Side-chain replacements in a nanobody modeled against a DUF86 protein

The target, a DUF86-containing protein from Campylobacterales, has the sequence: MSKESISKVYLILEKIDYIEQIVDNSGSITKALEDYVTDRPAILMHLTAIAEQFNKLKKEHADDILSAFDDNDVKGMYDVRTYIAHDYEGVNLAIVEWIIRNGLPKFKEQCKTLINT

The starting binder is a nanobody of 125 residues: QVQLVESGGGVVQPGRSLRLSCAASGSTSRIIIMGWYRQAPGKQRELVASIHRYFGFINYADSVKGRFTISRDNSKNTMYLQMNSLKPEDTAVYYCYALVALDEDGDTGEAETYWGQGTQVTVSS

Residues are numbered sequentially along each chain, without an antibody numbering scheme. All structures and binding outcomes here are computed from models of the complex, and none is measured.

The site is largely helical. It combines a hydrophobic patch (Ala94, Ile95, Trp98 and Ile99) with a more polar stretch from Asn72 to His86. In the starting binder, CDR1 places Ile32 and Ile33 near the target's Asp79, Thr82 and Tyr83. CDR2 pairs Arg53 with the target's Asp79 and presents the rings of Tyr54, Phe55 and Phe57, while CDR3 reaches the target's Lys59 and His86.

The first design carries F55L in CDR2, which increases the binder's predicted affinity for the target. Leucine gives up the ring's contact with the target's Met77 but still lies against Asp73, Gly76, Trp98 and Ile99, suggesting that a smaller hydrophobic group fits this space more comfortably. The binder's Arg30 also takes over from Arg53 in the salt bridge to the target's Asp79. This design becomes the running best.

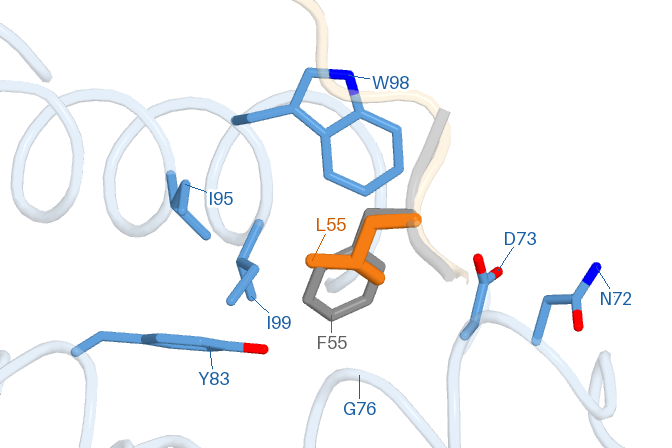
F55L near the target's Gly76, Trp98 and Ile99, with the old side chain in gray, the new one in orange and target residues in blue. In every panel, a dashed line is a polar contact in that particular model; a bond that most other predictions lack is treated as absent in the text.

The next design combines L55I with A101K in CDR3, and the predicted verdict is a loss. Isoleucine, which branches closer to the backbone, retains only the target's Trp98 among leucine's partners. The binder's Lys101 forms a salt bridge to the target's Asp79, which alanine only grazed, but Arg30 loses its own. Either replacement could be responsible.

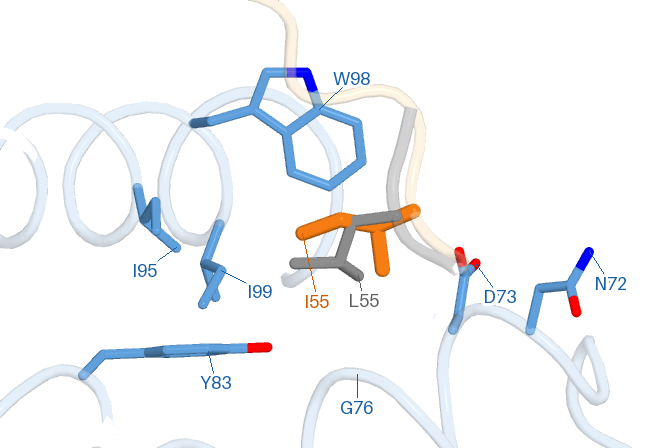
L55I beside the target's Asp73, Gly76, Trp98 and Ile99.

Once Y54G and F57Y are made, the binder is expected to grip the target far more loosely than the running best does. The complex cannot be modeled reliably, so contacts offer no explanation. In chemical terms, glycine removes the ring that lay against the target's Asn72 and Lys75, while tyrosine brings a hydroxyl toward the hydrophobic patch.

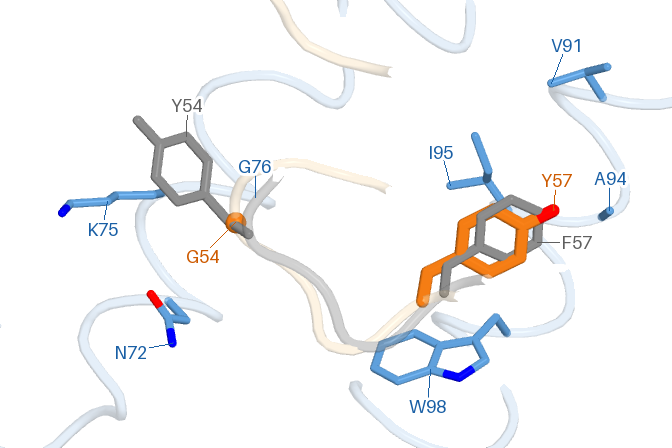
Y54G and F57Y with the target's Asn72, Lys75, Ile95 and Trp98.

Made alone, Y54R sharply decreases predicted affinity. Arginine keeps contact with the target's Lys75 and forms a salt bridge to Asp79, but leaves Asn72. The binder shifts on the surface, and its Arg30 lets go of the target's Asp79. The new charge pair thus replaces an existing one and apparently cannot make up for the ring.

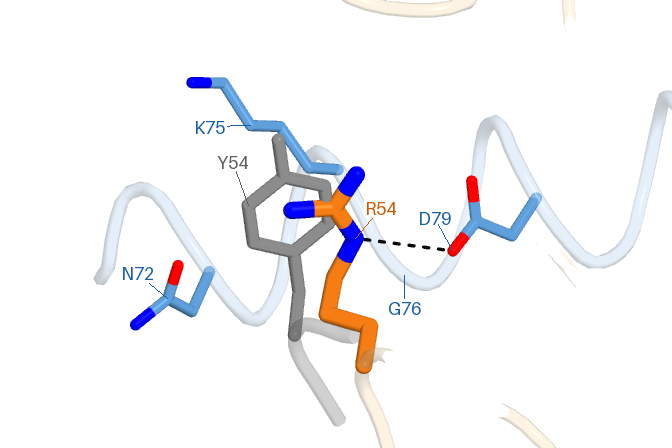
Y54R among the target's Asn72, Lys75 and Asp79.

For Y54R together with D107S in CDR3, the computed verdict is a loss. Arginine behaves as before, and the pose again shifts. Where the binder's Asp107 made only glancing contacts, serine hydrogen-bonds to the target's Lys58, rests on Tyr78 and bonds through its backbone to Arg81. These contacts may explain why the loss is smaller than with Y54R alone.

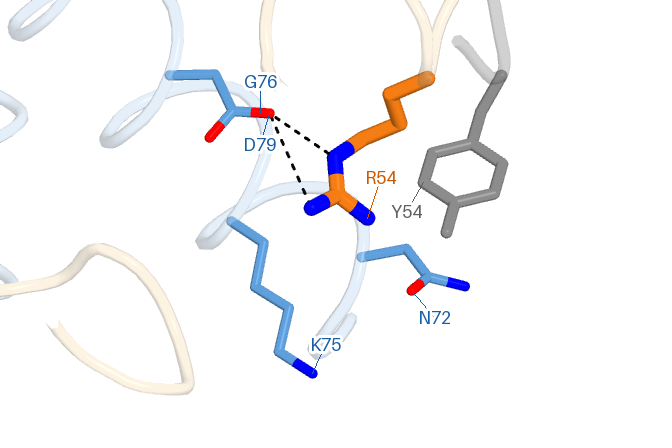
Y54R near the target's Lys75 and Asp79, with the old binder laid onto the new pose.

With L55Y in place, the modeled grip is far looser than that of the running best. Tyrosine keeps leucine's contacts with the target's Gly76, Trp98 and Ile99 and adds hydrogen bonds to the backbone of Asp73 and Met77, while the CDR1 contacts rearrange. The bonds may not repay the cost of fitting a larger ring and stripping water from its hydroxyl.

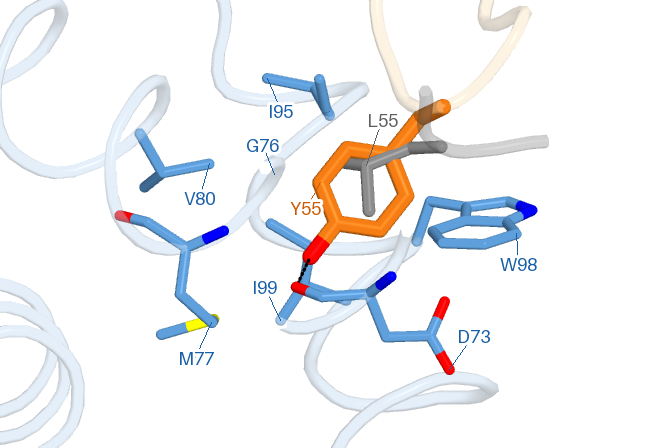
L55Y with the target's Asp73, Gly76, Met77 and Trp98.

The replacements Y54H and F57L together greatly decrease predicted affinity. Histidine keeps the target's Lys75 but not Asn72, and leucine keeps Ile95 and Trp98 but not Val91 or Ala94. Both smaller side chains cover less of the target, which plausibly accounts for the result, although their shares cannot be separated.

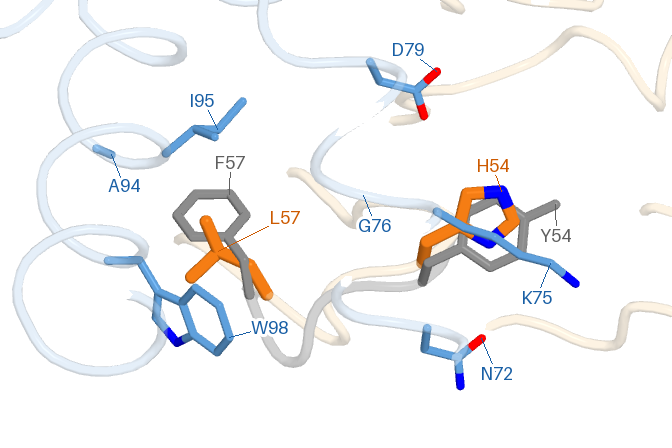
Y54H and F57L beside the target's Asn72, Lys75, Ala94, Ile95 and Trp98.

For R30Q in CDR1 with E110S in CDR3, the predicted verdict is a large loss. Neutral glutamine abandons the salt bridge to the target's Asp79, and serine, like glutamate before it, only brushes the target's His86. The lost charge pair is an obvious suspect, but the binder's Arg53 takes up that role, so the contacts do not fully explain the size of the loss.

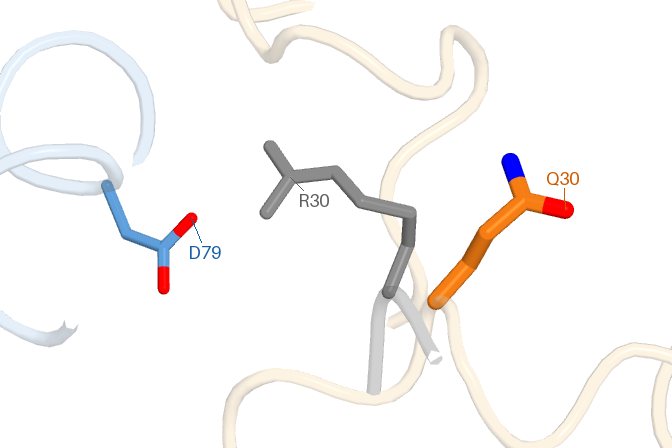
R30Q and the target's Asp79.

Once L55W and D107Q are introduced, the binder is predicted to hold the target far more loosely than the running best does. Tryptophan keeps all of leucine's partners and adds the target's Met77, Tyr83 and Ile95, while the binder's Ile33 loses Ile95. Glutamine at 107 remains as peripheral as aspartate was. Crowding by the bulky indole is a plausible cause, though it is not tested alone.

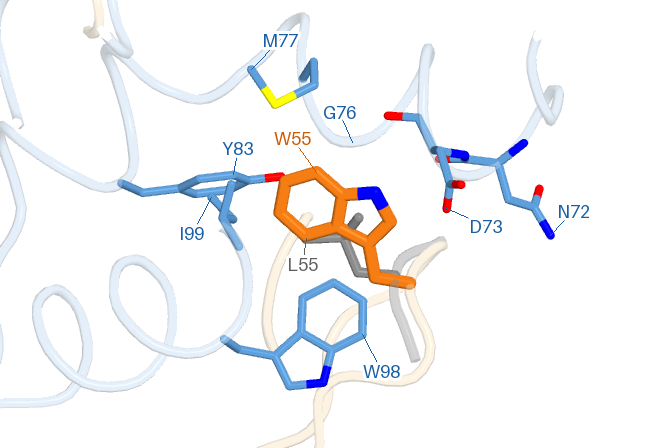
L55W among the target's Gly76, Met77, Tyr83, Trp98 and Ile99.

Combining L55S with F57Y strongly decreases the computed affinity. Of leucine's partners, serine reaches only the target's Trp98. Tyrosine keeps the target's Ala94, Ile95 and Trp98 but loses Val91, and the pose shifts. Both replacements add polarity against a hydrophobic surface, which probably suits it poorly.

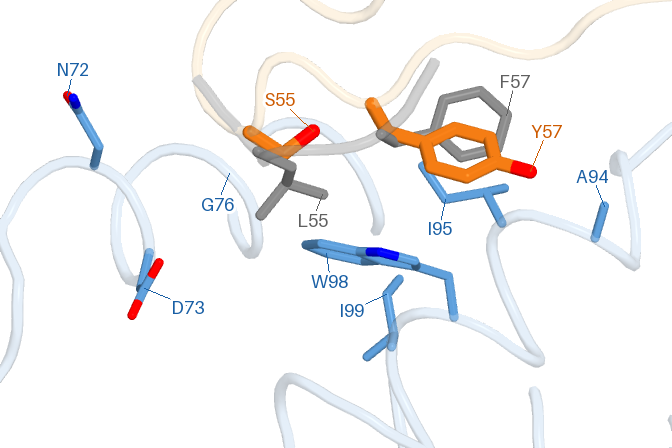
L55S and F57Y with the target's Gly76, Ile95, Trp98 and Ile99.

The design with Y54I and, in CDR3, G106Y is predicted to be a large loss. No dependable binding arrangement emerges, leaving no new contacts to interpret. Isoleucine removes the ring beside the target's Asn72 and Lys75, and tyrosine adds bulk to a flexible position near the target's Tyr78, Asp79 and Arg81. Either might disturb the fit.

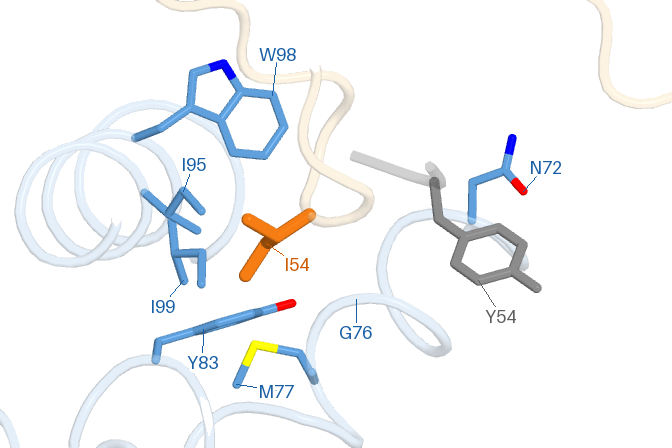
Y54I laid onto the earlier design's pose, with the target's Asn72, Gly76 and Trp98.

Once H52F in CDR2 and L99F in CDR3 are made, the binder is expected to grip more tightly than the running best. Phe52 gives up histidine's hydrogen bond to the target's Tyr83 but stays against Tyr83 and Ile95. Phe99 lies against the target's Thr82, Tyr83 and His86, where leucine hardly reached the surface. The two rings probably bury Tyr83 more effectively, though neither can be credited alone. The binder's Arg53 regains the target's Asp79 from Arg30, and this design becomes the running best.

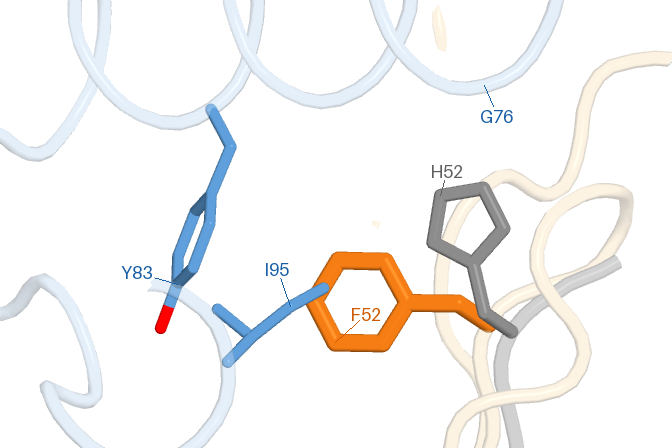
H52F beside the target's Gly76, Tyr83 and Ile95.

Within this binder, I33K in CDR1 decreases predicted affinity. Isoleucine sat against the target's Tyr83, whereas lysine scarcely meets it, and the binder's Tyr54 loses contact with the target's Asp79. A flexible, charged side chain appears a poor substitute for a compact hydrophobic one beside this ring.

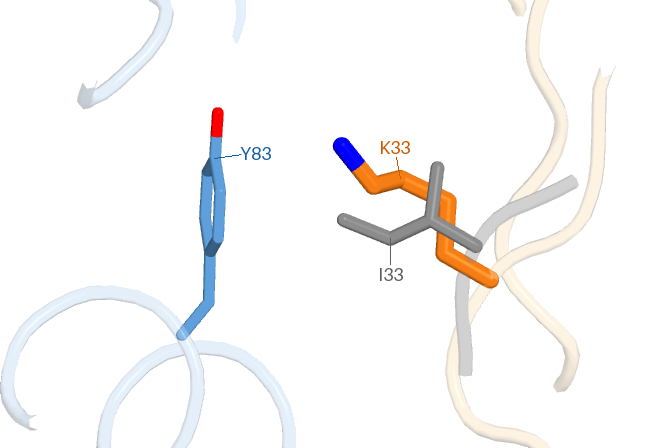
I33K and the target's Tyr83.

For E110D in CDR3, the computed verdict is neutral. Glutamate has no stable partner, and the shorter aspartate only skims the target's Thr82. The charge is conserved and little changes at the interface, so the running best stands.

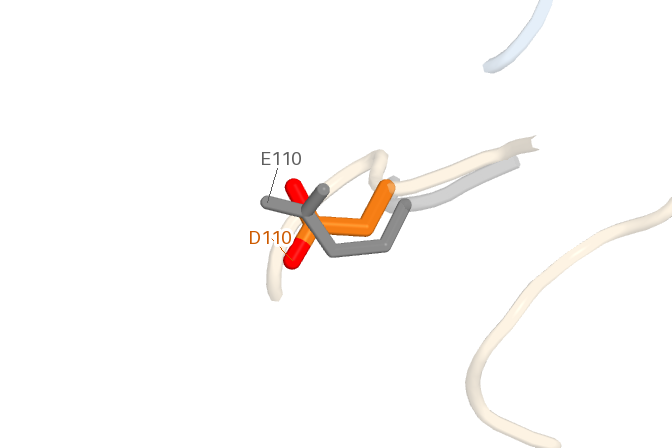
E110D, with no target residue close enough to be drawn.

With Y54T and L55M, the expected grip is far looser than that of the running best. Threonine keeps the target's Lys75 and Gly76 but loses Asn72 and Asp79, while methionine has the same partners as leucine. The contacts point to the missing ring, although the greater flexibility of methionine may also carry a cost.

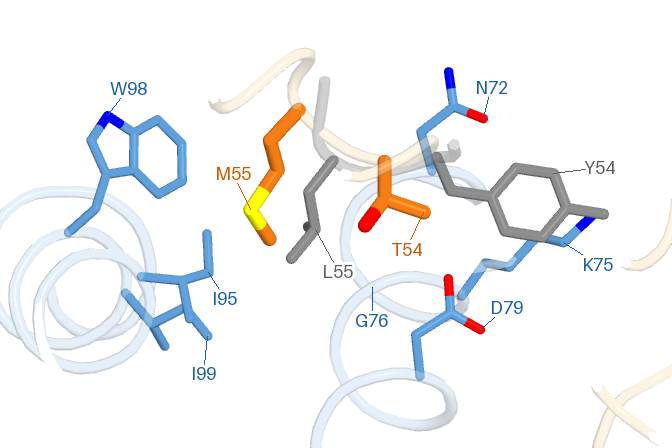
Y54T and L55M with the target's Asn72, Lys75, Asp79 and Trp98.

Pairing L55Y with G109E in CDR3 greatly decreases predicted affinity. Tyrosine now touches only the target's Trp98, which the binder's Phe57 loses. Glutamate forms a salt bridge to the target's Arg81, which glycine only grazed, but it also approaches the like charge of the target's Glu52. The earlier result for L55Y alone suggests that tyrosine bears at least part of the cost.

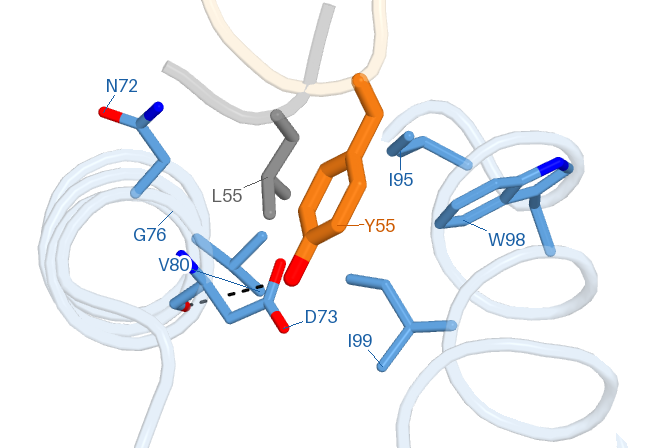
L55Y near the target's Gly76, Trp98 and Ile99.

For E110D together with A111G, the predicted verdict is a gain. The binder's Asp110 now rests against the target's His86 and hydrogen-bonds to it, whereas glutamate had no lasting contact. Gly111 gives up alanine's side-chain contact with His86 but keeps the backbone bond. Since E110D alone was neutral, glycine appears to be needed, perhaps because it lets the loop bring aspartate into position. Both replacements pass into the running best.

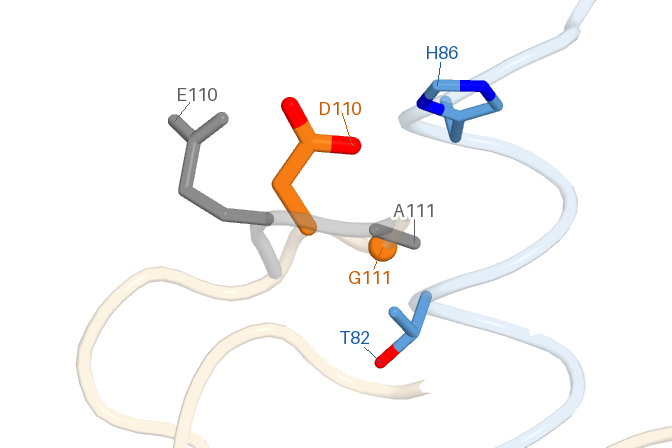
E110D and A111G with the target's Thr82 and His86.

Once D110G is made, the binder is expected to grip more loosely than the running best does. Glycine loses the hydrogen bond to the target's His86 and only brushes the surface, and the binder's Gly109 loses its backbone bond to the target's Arg81. This supports the inference that aspartate contributes once it sits beside Gly111.

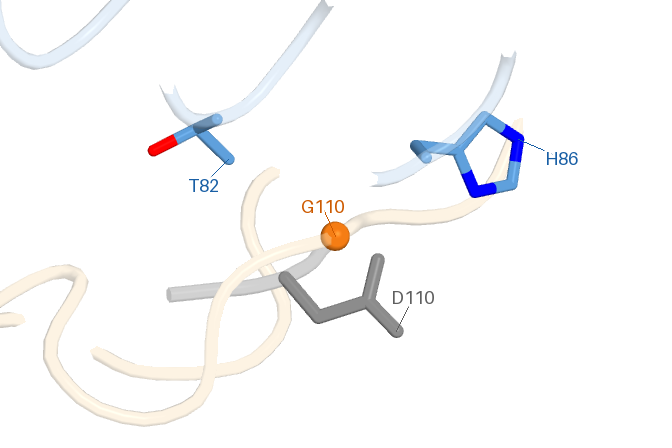
D110G near the target's Thr82 and His86.

The best design overall therefore carries H52F, F55L, L99F, E110D and A111G. Its interface is modeled with confidence, and it is predicted to bind far better than the starting nanobody.

Its sequence is: QVQLVESGGGVVQPGRSLRLSCAASGSTSRIIIMGWYRQAPGKQRELVASIFRYLGFINYADSVKGRFTISRDNSKNTMYLQMNSLKPEDTAVYYCYAFVALDEDGDTGDGETYWGQGTQVTVSS

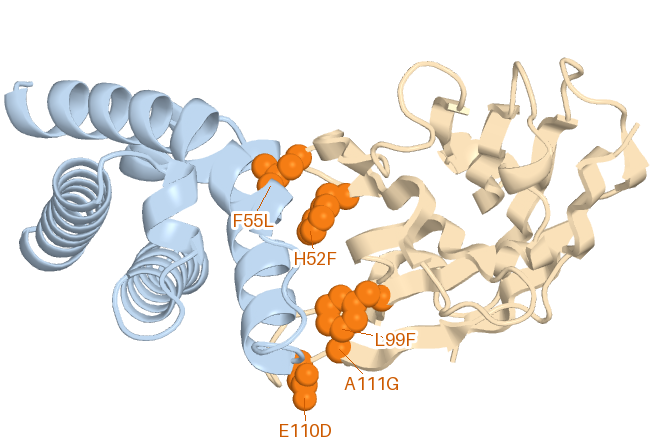
The whole final complex, with the target in pale blue, the binder in pale orange and the side chains that differ from the start as orange spheres.

For this target, the predictions favor closely fitted hydrophobic side chains with polar contacts around them. Leucine at binder position 55 suits the space by the target's Gly76, Trp98 and Ile99, and Phe57 covers the adjoining Ala94, Ile95 and Trp98. Tyrosine is favored at 54, along the target's Asn72 to Asp79, since every design replacing it fares worse. The target's Tyr83 is best surrounded by the binder's Ile33 and the pair Phe52 and Phe99. Among the polar contacts, the favored design pairs its Arg53 with the target's Asp79 and its Asp107 with Lys59, and meets His86 with Asp110 followed by Gly111.

The predictions argue against large rings or small polar groups at binder position 55, loss of the ring at 54, lysine at 33 and glycine at 110. They also caution against valuing a new salt bridge or hydrogen bond for its own sake, since several designs gain one and are still predicted to bind less well.